The starting design is an antibody Fv modelled against dihydroneopterin aldolase from Nitrosomonas, where it sits across helices and their adjoining loops.

Target sequence: MDIIFLEAFRIKTLIGIYPWEKKIPQTIELNLEIGLPSKHDYLTDQIEDTLDYAQIVERIRAMLAEQHFSLLETLTENIAQMILTEFQSPWVKVNAAKLDVLDGVRKLGITIERGKRGQPHFS

Starting heavy and light chains: VH: EVQLVESGGGLVQPGGSLRLSCAASGFTLTTLEIHWVRQAPGKGLEWVASIYLLSGSTSYADSVKGRFTISADTSKNTAYLQMNSLRAEDTAVYYCARGDVNIGGELPQLVEYWGQGTLVTVSS VL: DIQMTQSPSSLSASVGDRVTITCRASQSISNVVAWYQQKPGKAPKLLIYSARNLQSGVPSRFSGSRSGTDFTLTISSLQPEDFATYYCQQKYRSPYTFGQGTKVEIK

Co-folded model of the target and the binder:
Amino acid sequence: MDIIFLEAFRIKTLIGIYPWEKKIPQTIELNLEIGLPSKHDYLTDQIEDTLDYAQIVERIRAMLAEQHFSLLETLTENIAQMILTEFQSPWVKVNAAKLDVLDGVRKLGITIERGKRGQPHFS
Amino acid sequence: EVQLVESGGGLVQPGGSLRLSCAASGFTLTTLEIHWVRQAPGKGLEWVASIYLLSGSTSYADSVKGRFTISADTSKNTAYLQMNSLRAEDTAVYYCARGDVNIGGELPQLVEYWGQGTLVTVSS
Amino acid sequence: DIQMTQSPSSLSASVGDRVTITCRASQSISNVVAWYQQKPGKAPKLLIYSARNLQSGVPSRFSGSRSGTDFTLTISSLQPEDFATYYCQQKYRSPYTFGQGTKVEIK
Repeated sequence: MDIIFLEAFRIKTLIGIYPWEKKIPQTIELNLEIGLPSKHDYLTDQIEDTLDYAQIVERIRAMLAEQHFSLLETLTENIAQMILTEFQSPWVKVNAAKLDVLDGVRKLGITIERGKRGQPHFS
Repeated sequence: EVQLVESGGGLVQPGGSLRLSCAASGFTLTTLEIHWVRQAPGKGLEWVASIYLLSGSTSYADSVKGRFTISADTSKNTAYLQMNSLRAEDTAVYYCARGDVNIGGELPQLVEYWGQGTLVTVSS
Repeated sequence: DIQMTQSPSSLSASVGDRVTITCRASQSISNVVAWYQQKPGKAPKLLIYSARNLQSGVPSRFSGSRSGTDFTLTISSLQPEDFATYYCQQKYRSPYTFGQGTKVEIK
């Protein structure tokens, strides 16, 4: 299964359980691995025949503008379900982290994996 | 099969209140979102309110903001629309819609269920 | 608010015709558009979500496409059961606005 990835995608959003976190946007960093549904989509070199990762970025920005999460777990779950269903991806891996939230800890985050990953190609 | 049944509609005077319910029964999937959509007699569809279950975030049409409150009780598979300070222009059939995720097939899919609607009439 | 301008407001077509209905968004909304069919006295039925994805159980004669802010619902071969009113809706940003509707009448 072929995978598109997005690394170090930073976005400001309201995230967390504390009162100040509900008022002051924090920067989170997203790292995404997104499985592709079909290899035949590459043969046409047409944008409508392949997964458009610019639309995924746009959609994540829109979602986080409309929804504010208390937990990174639920934020990552919502992103994963959106990618799987709206972009018809068979598999996704979502990492989301808060930056510099604890002394001596540069990132605090979660990684989740959803969907059915194809078998590795051997040879 | 999932069935959605709206209830709580009826005749009410201007300034009154009603609480609409949307109960789901049957086999349910993971629900991500619940919406209320209304349709005035002979008119098109108008979005009213949404709740996103993972975030708890809600949103409202400007015409109902401050008067209507959407909520959900996941333990009862039921969503509610509390309607206060009702006006004649709120007269409509109110539909409940649920967006669920189905991962049982080869590709994940969004499945959207609609109820049959409940009539709200706001008249003197 | 994002406006969804749907056209035409009504059309008449024969069984077997190709029917095209268009919605234009007043700004960029990615692909976050749904298409609904509504028959008289019934709830709306989702046909297409995210511009191109067919809902389970929807006949393959229905399709959706996007070109920039223009979104199109196409019925490749109109059937007698397809006469209804069709709506687009953007789900990109609240308020999640509908188009005005297109009534399809079979001649």

Residues are numbered sequentially along each chain. The heavy chain's CDR-H2 meets target Gln67 to Phe69 and Asn78, while CDR-H3 rests on Gln81, Leu84, Thr85 and Pro90. The light chain follows the target helix from Gln55 to Glu66 and also reaches Glu86 and Gln88.

All structures and binding effects here are computed, and none has been tested experimentally. Each round changes the parent sequence, the best design so far.

Q: Heavy Gly105 in CDR-H3 grazes target Lys116. How does tyrosine in its place alter predicted recognition?

A: Recognition worsens sharply, with no reliable pose. The loop may need glycine's flexibility or small size.

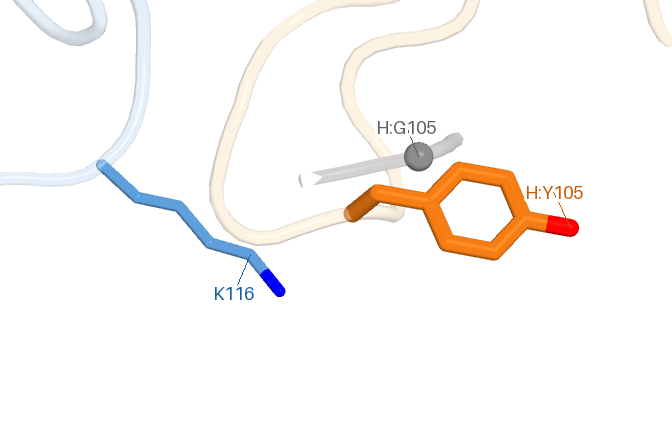
Tyrosine in place of heavy Gly105 near target Lys116, with the old residue gray, the new one orange and the target blue. Here and below, any dashes link polar atoms that lie close in one sampled model; the text follows the consensus of the predictions, so the two can differ.

Q: Heavy Leu54 packs against target Glu77 and Asn78. Light Ser50 touches target Glu86, and light Asn53 bonds to that residue's backbone and touches Gln88. Serine, arginine and methionine in their respective places would impair predicted recognition. True?

A: True, and severely. No convincing pose emerges, and the three changes cannot be judged separately.

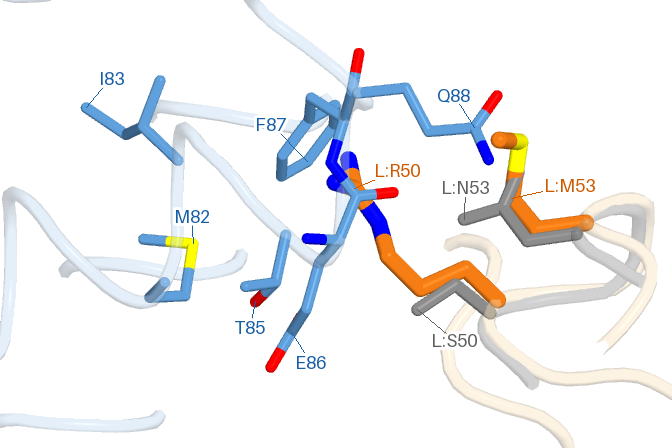
Light Arg50 and Met53, overlaid on the parent's pose beside target Thr85 to Gln88.

Q: Light Ser28 in CDR-L1 hydrogen-bonds to target Glu58. Any predicted binding penalty from leucine in its place?

A: Yes, a penalty. Leucine finds no lasting contact, and light Ser30 also loses Glu58. The acid probably needs a hydrogen-bond donor here.

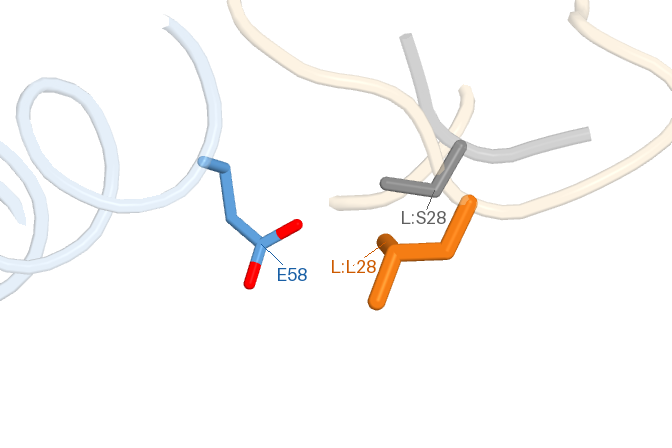
Leucine in place of light Ser28, with target Glu58.

Q: Heavy Tyr52 in CDR-H2 lies against target Gln67. Does serine in its place favour modelled binding or disfavour it?

A: It strongly disfavours it, leaving the pose uncertain. Serine is probably too small to replace the ring's packing surface.

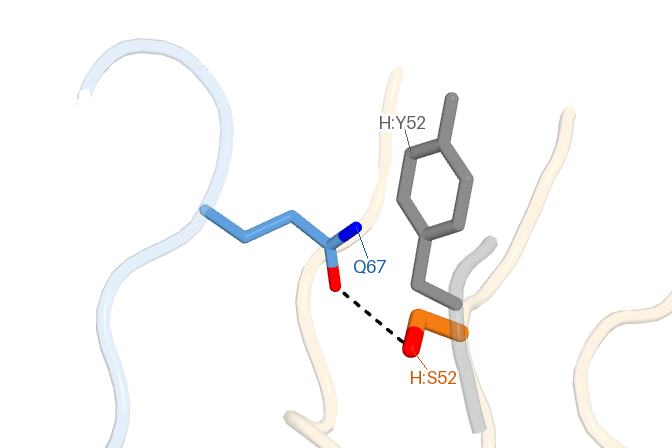
Serine in place of heavy Tyr52, with target Gln67.

Q: Heavy Leu110 in CDR-H3 just brushes target Thr85. What does methionine in its place do to predicted recognition?

A: Recognition becomes far worse, and no pose is trustworthy. So faint a contact doesn't explain the loss, though branched leucine may help shape the loop.

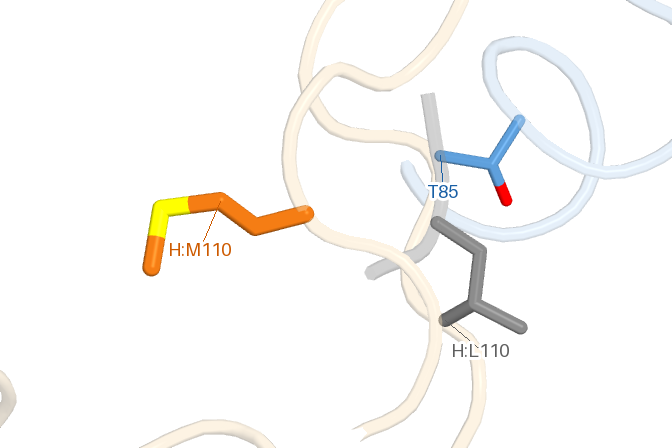
Methionine in place of heavy Leu110, overlaid on the parent's pose near target Thr85.

Q: Light Val32 grazes target Arg59, light framework Tyr49 skims target Thr85, Glu86 and Gln88, and light Ser50 touches Glu86. Isoleucine, phenylalanine and glycine in their respective places would impair predicted recognition. True?

A: True, by a wide margin. The model settles on no dependable pose, and no single change can be blamed.

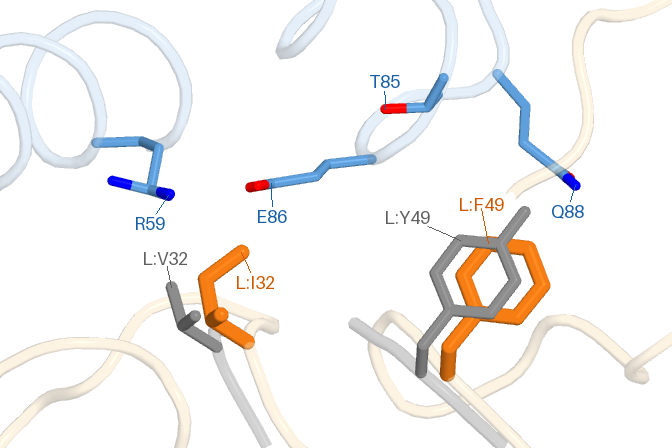
Light Phe49 and Ile32, with target Arg59, Thr85, Glu86 and Gln88.

Q: Light Asn31 in CDR-L1 hydrogen-bonds to and packs against target Gln55. Any predicted penalty from isoleucine in its place?

A: None; it's a bonus, and this becomes the parent sequence. Isoleucine still touches Gln55 and reaches target Phe87, a hydrophobic contact that likely outweighs the lost bond. Light Ser30 trades its Glu58 contact for a bond to the Gln55 backbone, light Arg66 meets Gln55, and heavy Leu54 leaves Glu77.

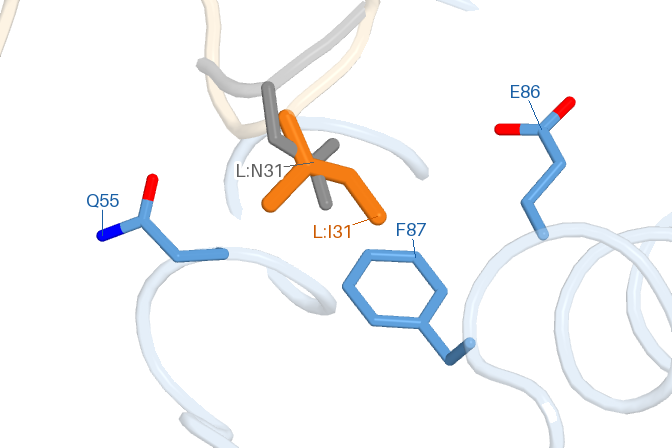
Isoleucine in place of light Asn31, with target Gln55, Glu86 and Phe87.

Q: Heavy Leu54 in CDR-H2 now rests on target Asn78. Does phenylalanine in its place favour modelled binding or disfavour it?

A: It heavily disfavours it. The antibody adopts a different pose, in which the ring has no stable target contact. It may be too bulky for the original spot.

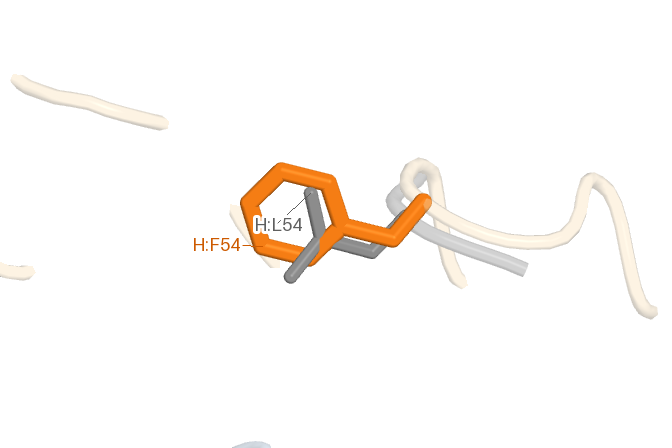
Phenylalanine in place of heavy Leu54, with the parent overlaid on the new pose and no target residue near enough to draw.

Q: Light Ile31 touches target Gln55 and Phe87, while light Ser94 and Tyr96 in CDR-L3 hydrogen-bond to target Glu66. How do phenylalanine, alanine and arginine in their respective places alter predicted recognition?

A: Recognition worsens. Phe31 adds target Glu86, but light Ser28 loses Glu58, and light Ser30 and Arg66 lose Gln55. Ala94 keeps only the backbone bond to Glu66, and Arg96 finds no steady partner despite its complementary charge. Heavy Tyr52 gains a bond to Glu66. Losing two hydroxyls may matter, but the effects are entangled.

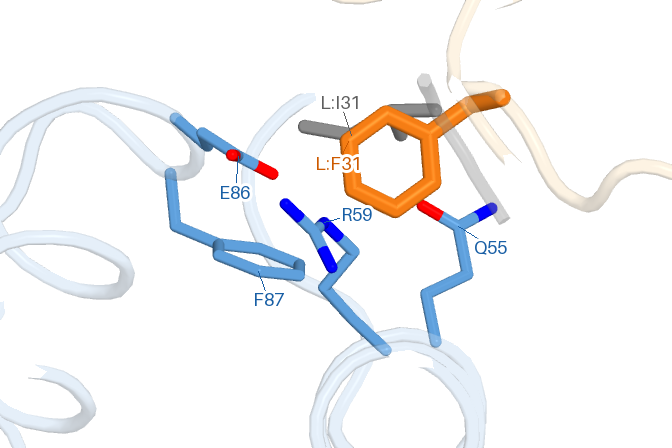
Phenylalanine in place of light Ile31, with target Gln55, Arg59, Glu86 and Phe87.

Q: Light Ser30 in CDR-L1 bonds to the backbone of target Gln55. Isoleucine in its place would impair predicted recognition. True?

A: Not true; recognition stays about level, and the parent sequence is kept. Isoleucine packs against target Gln55 and Arg59, but light Ser28 loses Glu58, and light Ile31 and Arg66 lose Gln55. Gains and losses seem to cancel.

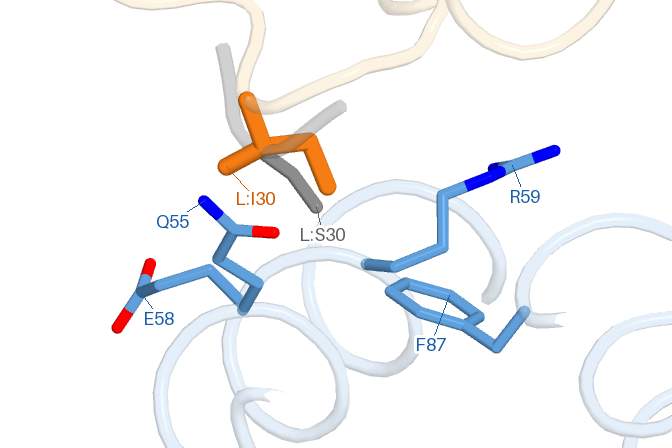
Isoleucine in place of light Ser30, with target Gln55, Glu58, Arg59 and Phe87.

Q: Light Ser94 holds target Glu66 through both backbone and side chain. Any predicted penalty from aspartate in its place?

A: Yes, a large one. The backbone bond survives, but two negative charges now sit close together and probably repel. Light Ser28, Ser30 and Arg66 also lose contacts, while light Tyr96 gains packing on Glu66 and heavy Leu32 on Gln81.

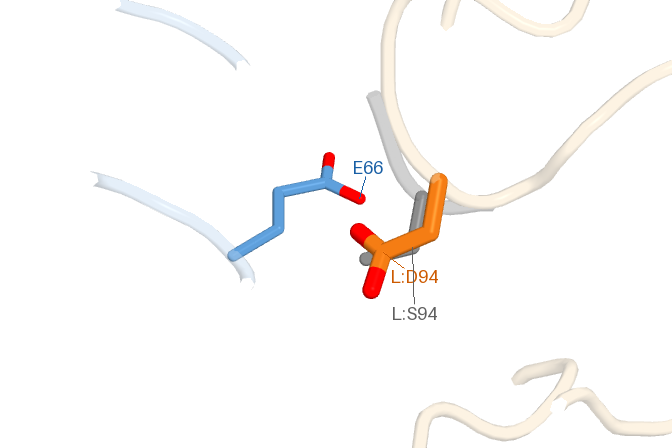
Aspartate in place of light Ser94, with target Glu66.

Q: Heavy Tyr52 still lies against target Gln67. Does phenylalanine in its place favour modelled binding or disfavour it?

A: It favours it, and the change joins the parent sequence. The ring stays on Gln67, and light Arg93 gains contact with target Glu66. Together with the serine result, this suggests that the ring matters and the hydroxyl is dispensable.

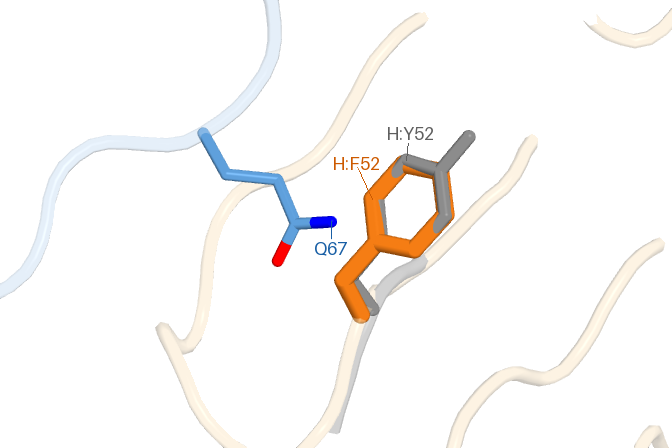
Phenylalanine in place of heavy Tyr52, with target Gln67.

Q: Light Val32 in CDR-L1 now packs against target Arg59. How does leucine in its place alter predicted recognition?

A: Recognition worsens. Leucine keeps Arg59, while light Ser30 gains a bond to target Gln55 and loses its backbone bond to Glu58. The larger side chain may nudge the loop out of position.

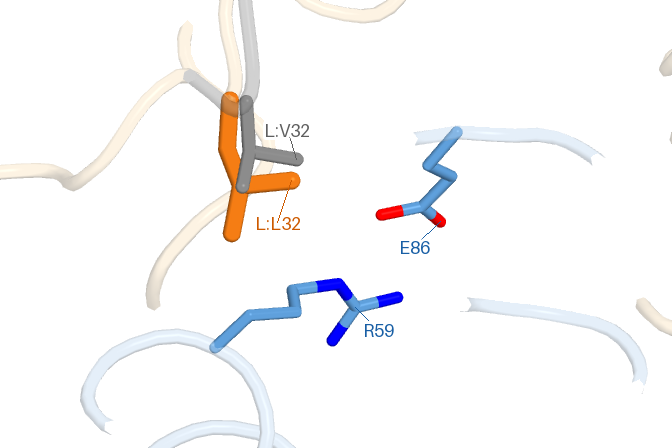
Leucine in place of light Val32, with target Arg59 and Glu86.

Q: Heavy Leu54 rests on target Asn78, light Tyr49 skims target Thr85 and Gln88, and light Tyr92 in CDR-L3 covers target Glu58 and Ala62. Asparagine, histidine and phenylalanine in their respective places would impair predicted recognition. True?

A: Not true; recognition improves, and all three are kept. Asn54 hydrogen-bonds to Asn78, His49 only grazes Thr85, and Phe92 preserves the ring's contacts. Heavy Pro108 also gains Thr85. The amide pairing is a plausible contributor, though no change is tested alone.

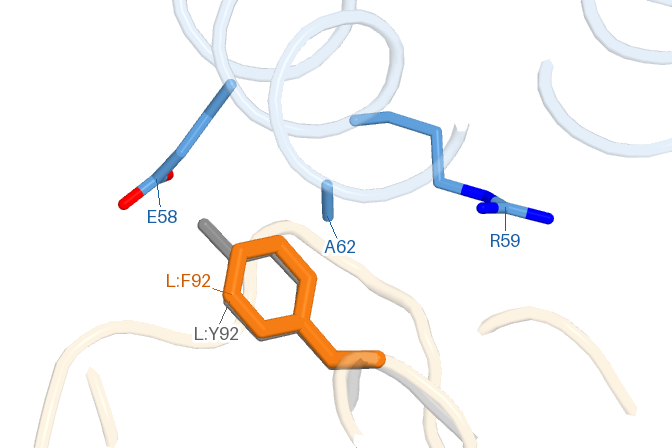
Phenylalanine in place of light Tyr92, with target Glu58, Arg59 and Ala62.

That design is the best overall, with a confidently modelled interface and far better predicted binding than the start. It carries heavy Phe52 and Asn54 and light Ile31, His49 and Phe92.

Final sequences: VH: EVQLVESGGGLVQPGGSLRLSCAASGFTLTTLEIHWVRQAPGKGLEWVASIFLNSGSTSYADSVKGRFTISADTSKNTAYLQMNSLRAEDTAVYYCARGDVNIGGELPQLVEYWGQGTLVTVSS VL: DIQMTQSPSSLSASVGDRVTITCRASQSISIVVAWYQQKPGKAPKLLIHSARNLQSGVPSRFSGSRSGTDFTLTISSLQPEDFATYYCQQKFRSPYTFGQGTKVEIK

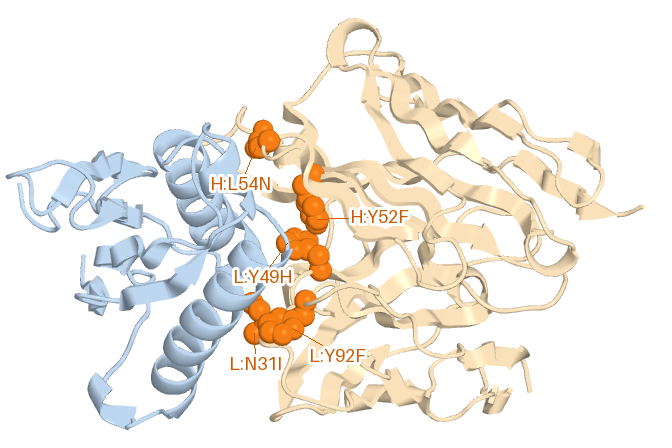
The final complex, with the target pale blue, the antibody pale orange and the changed side chains as orange spheres.

So what does this target want? The predictions favour hydroxyl donors at its acids: light Ser28 for Glu58, and light Ser94 and Tyr96 for Glu66. They favour a branched hydrophobe at light 31 against target Gln55 and Phe87, and an aromatic ring at heavy 52 against target Gln67. Phenylalanine at light 92 over target Ala62 and an amide at heavy 54 facing target Asn78 also fit, though their support comes only from a combined change.

The rest of the modelled interface relies on heavy Ser55 and Ser57 bonding to target Gln67 and His68, heavy Leu107, Pro108 and Leu110 covering target Leu84, Thr85 and Pro90, and light Ser50 and Asn53 meeting target Glu86.

The predictions argue against an acid beside target Glu66, serine at heavy 52, and extra bulk at heavy 54, heavy 105 or light 32. Even a faint contact, like heavy Leu110's at the start, does not mean a position is free to change.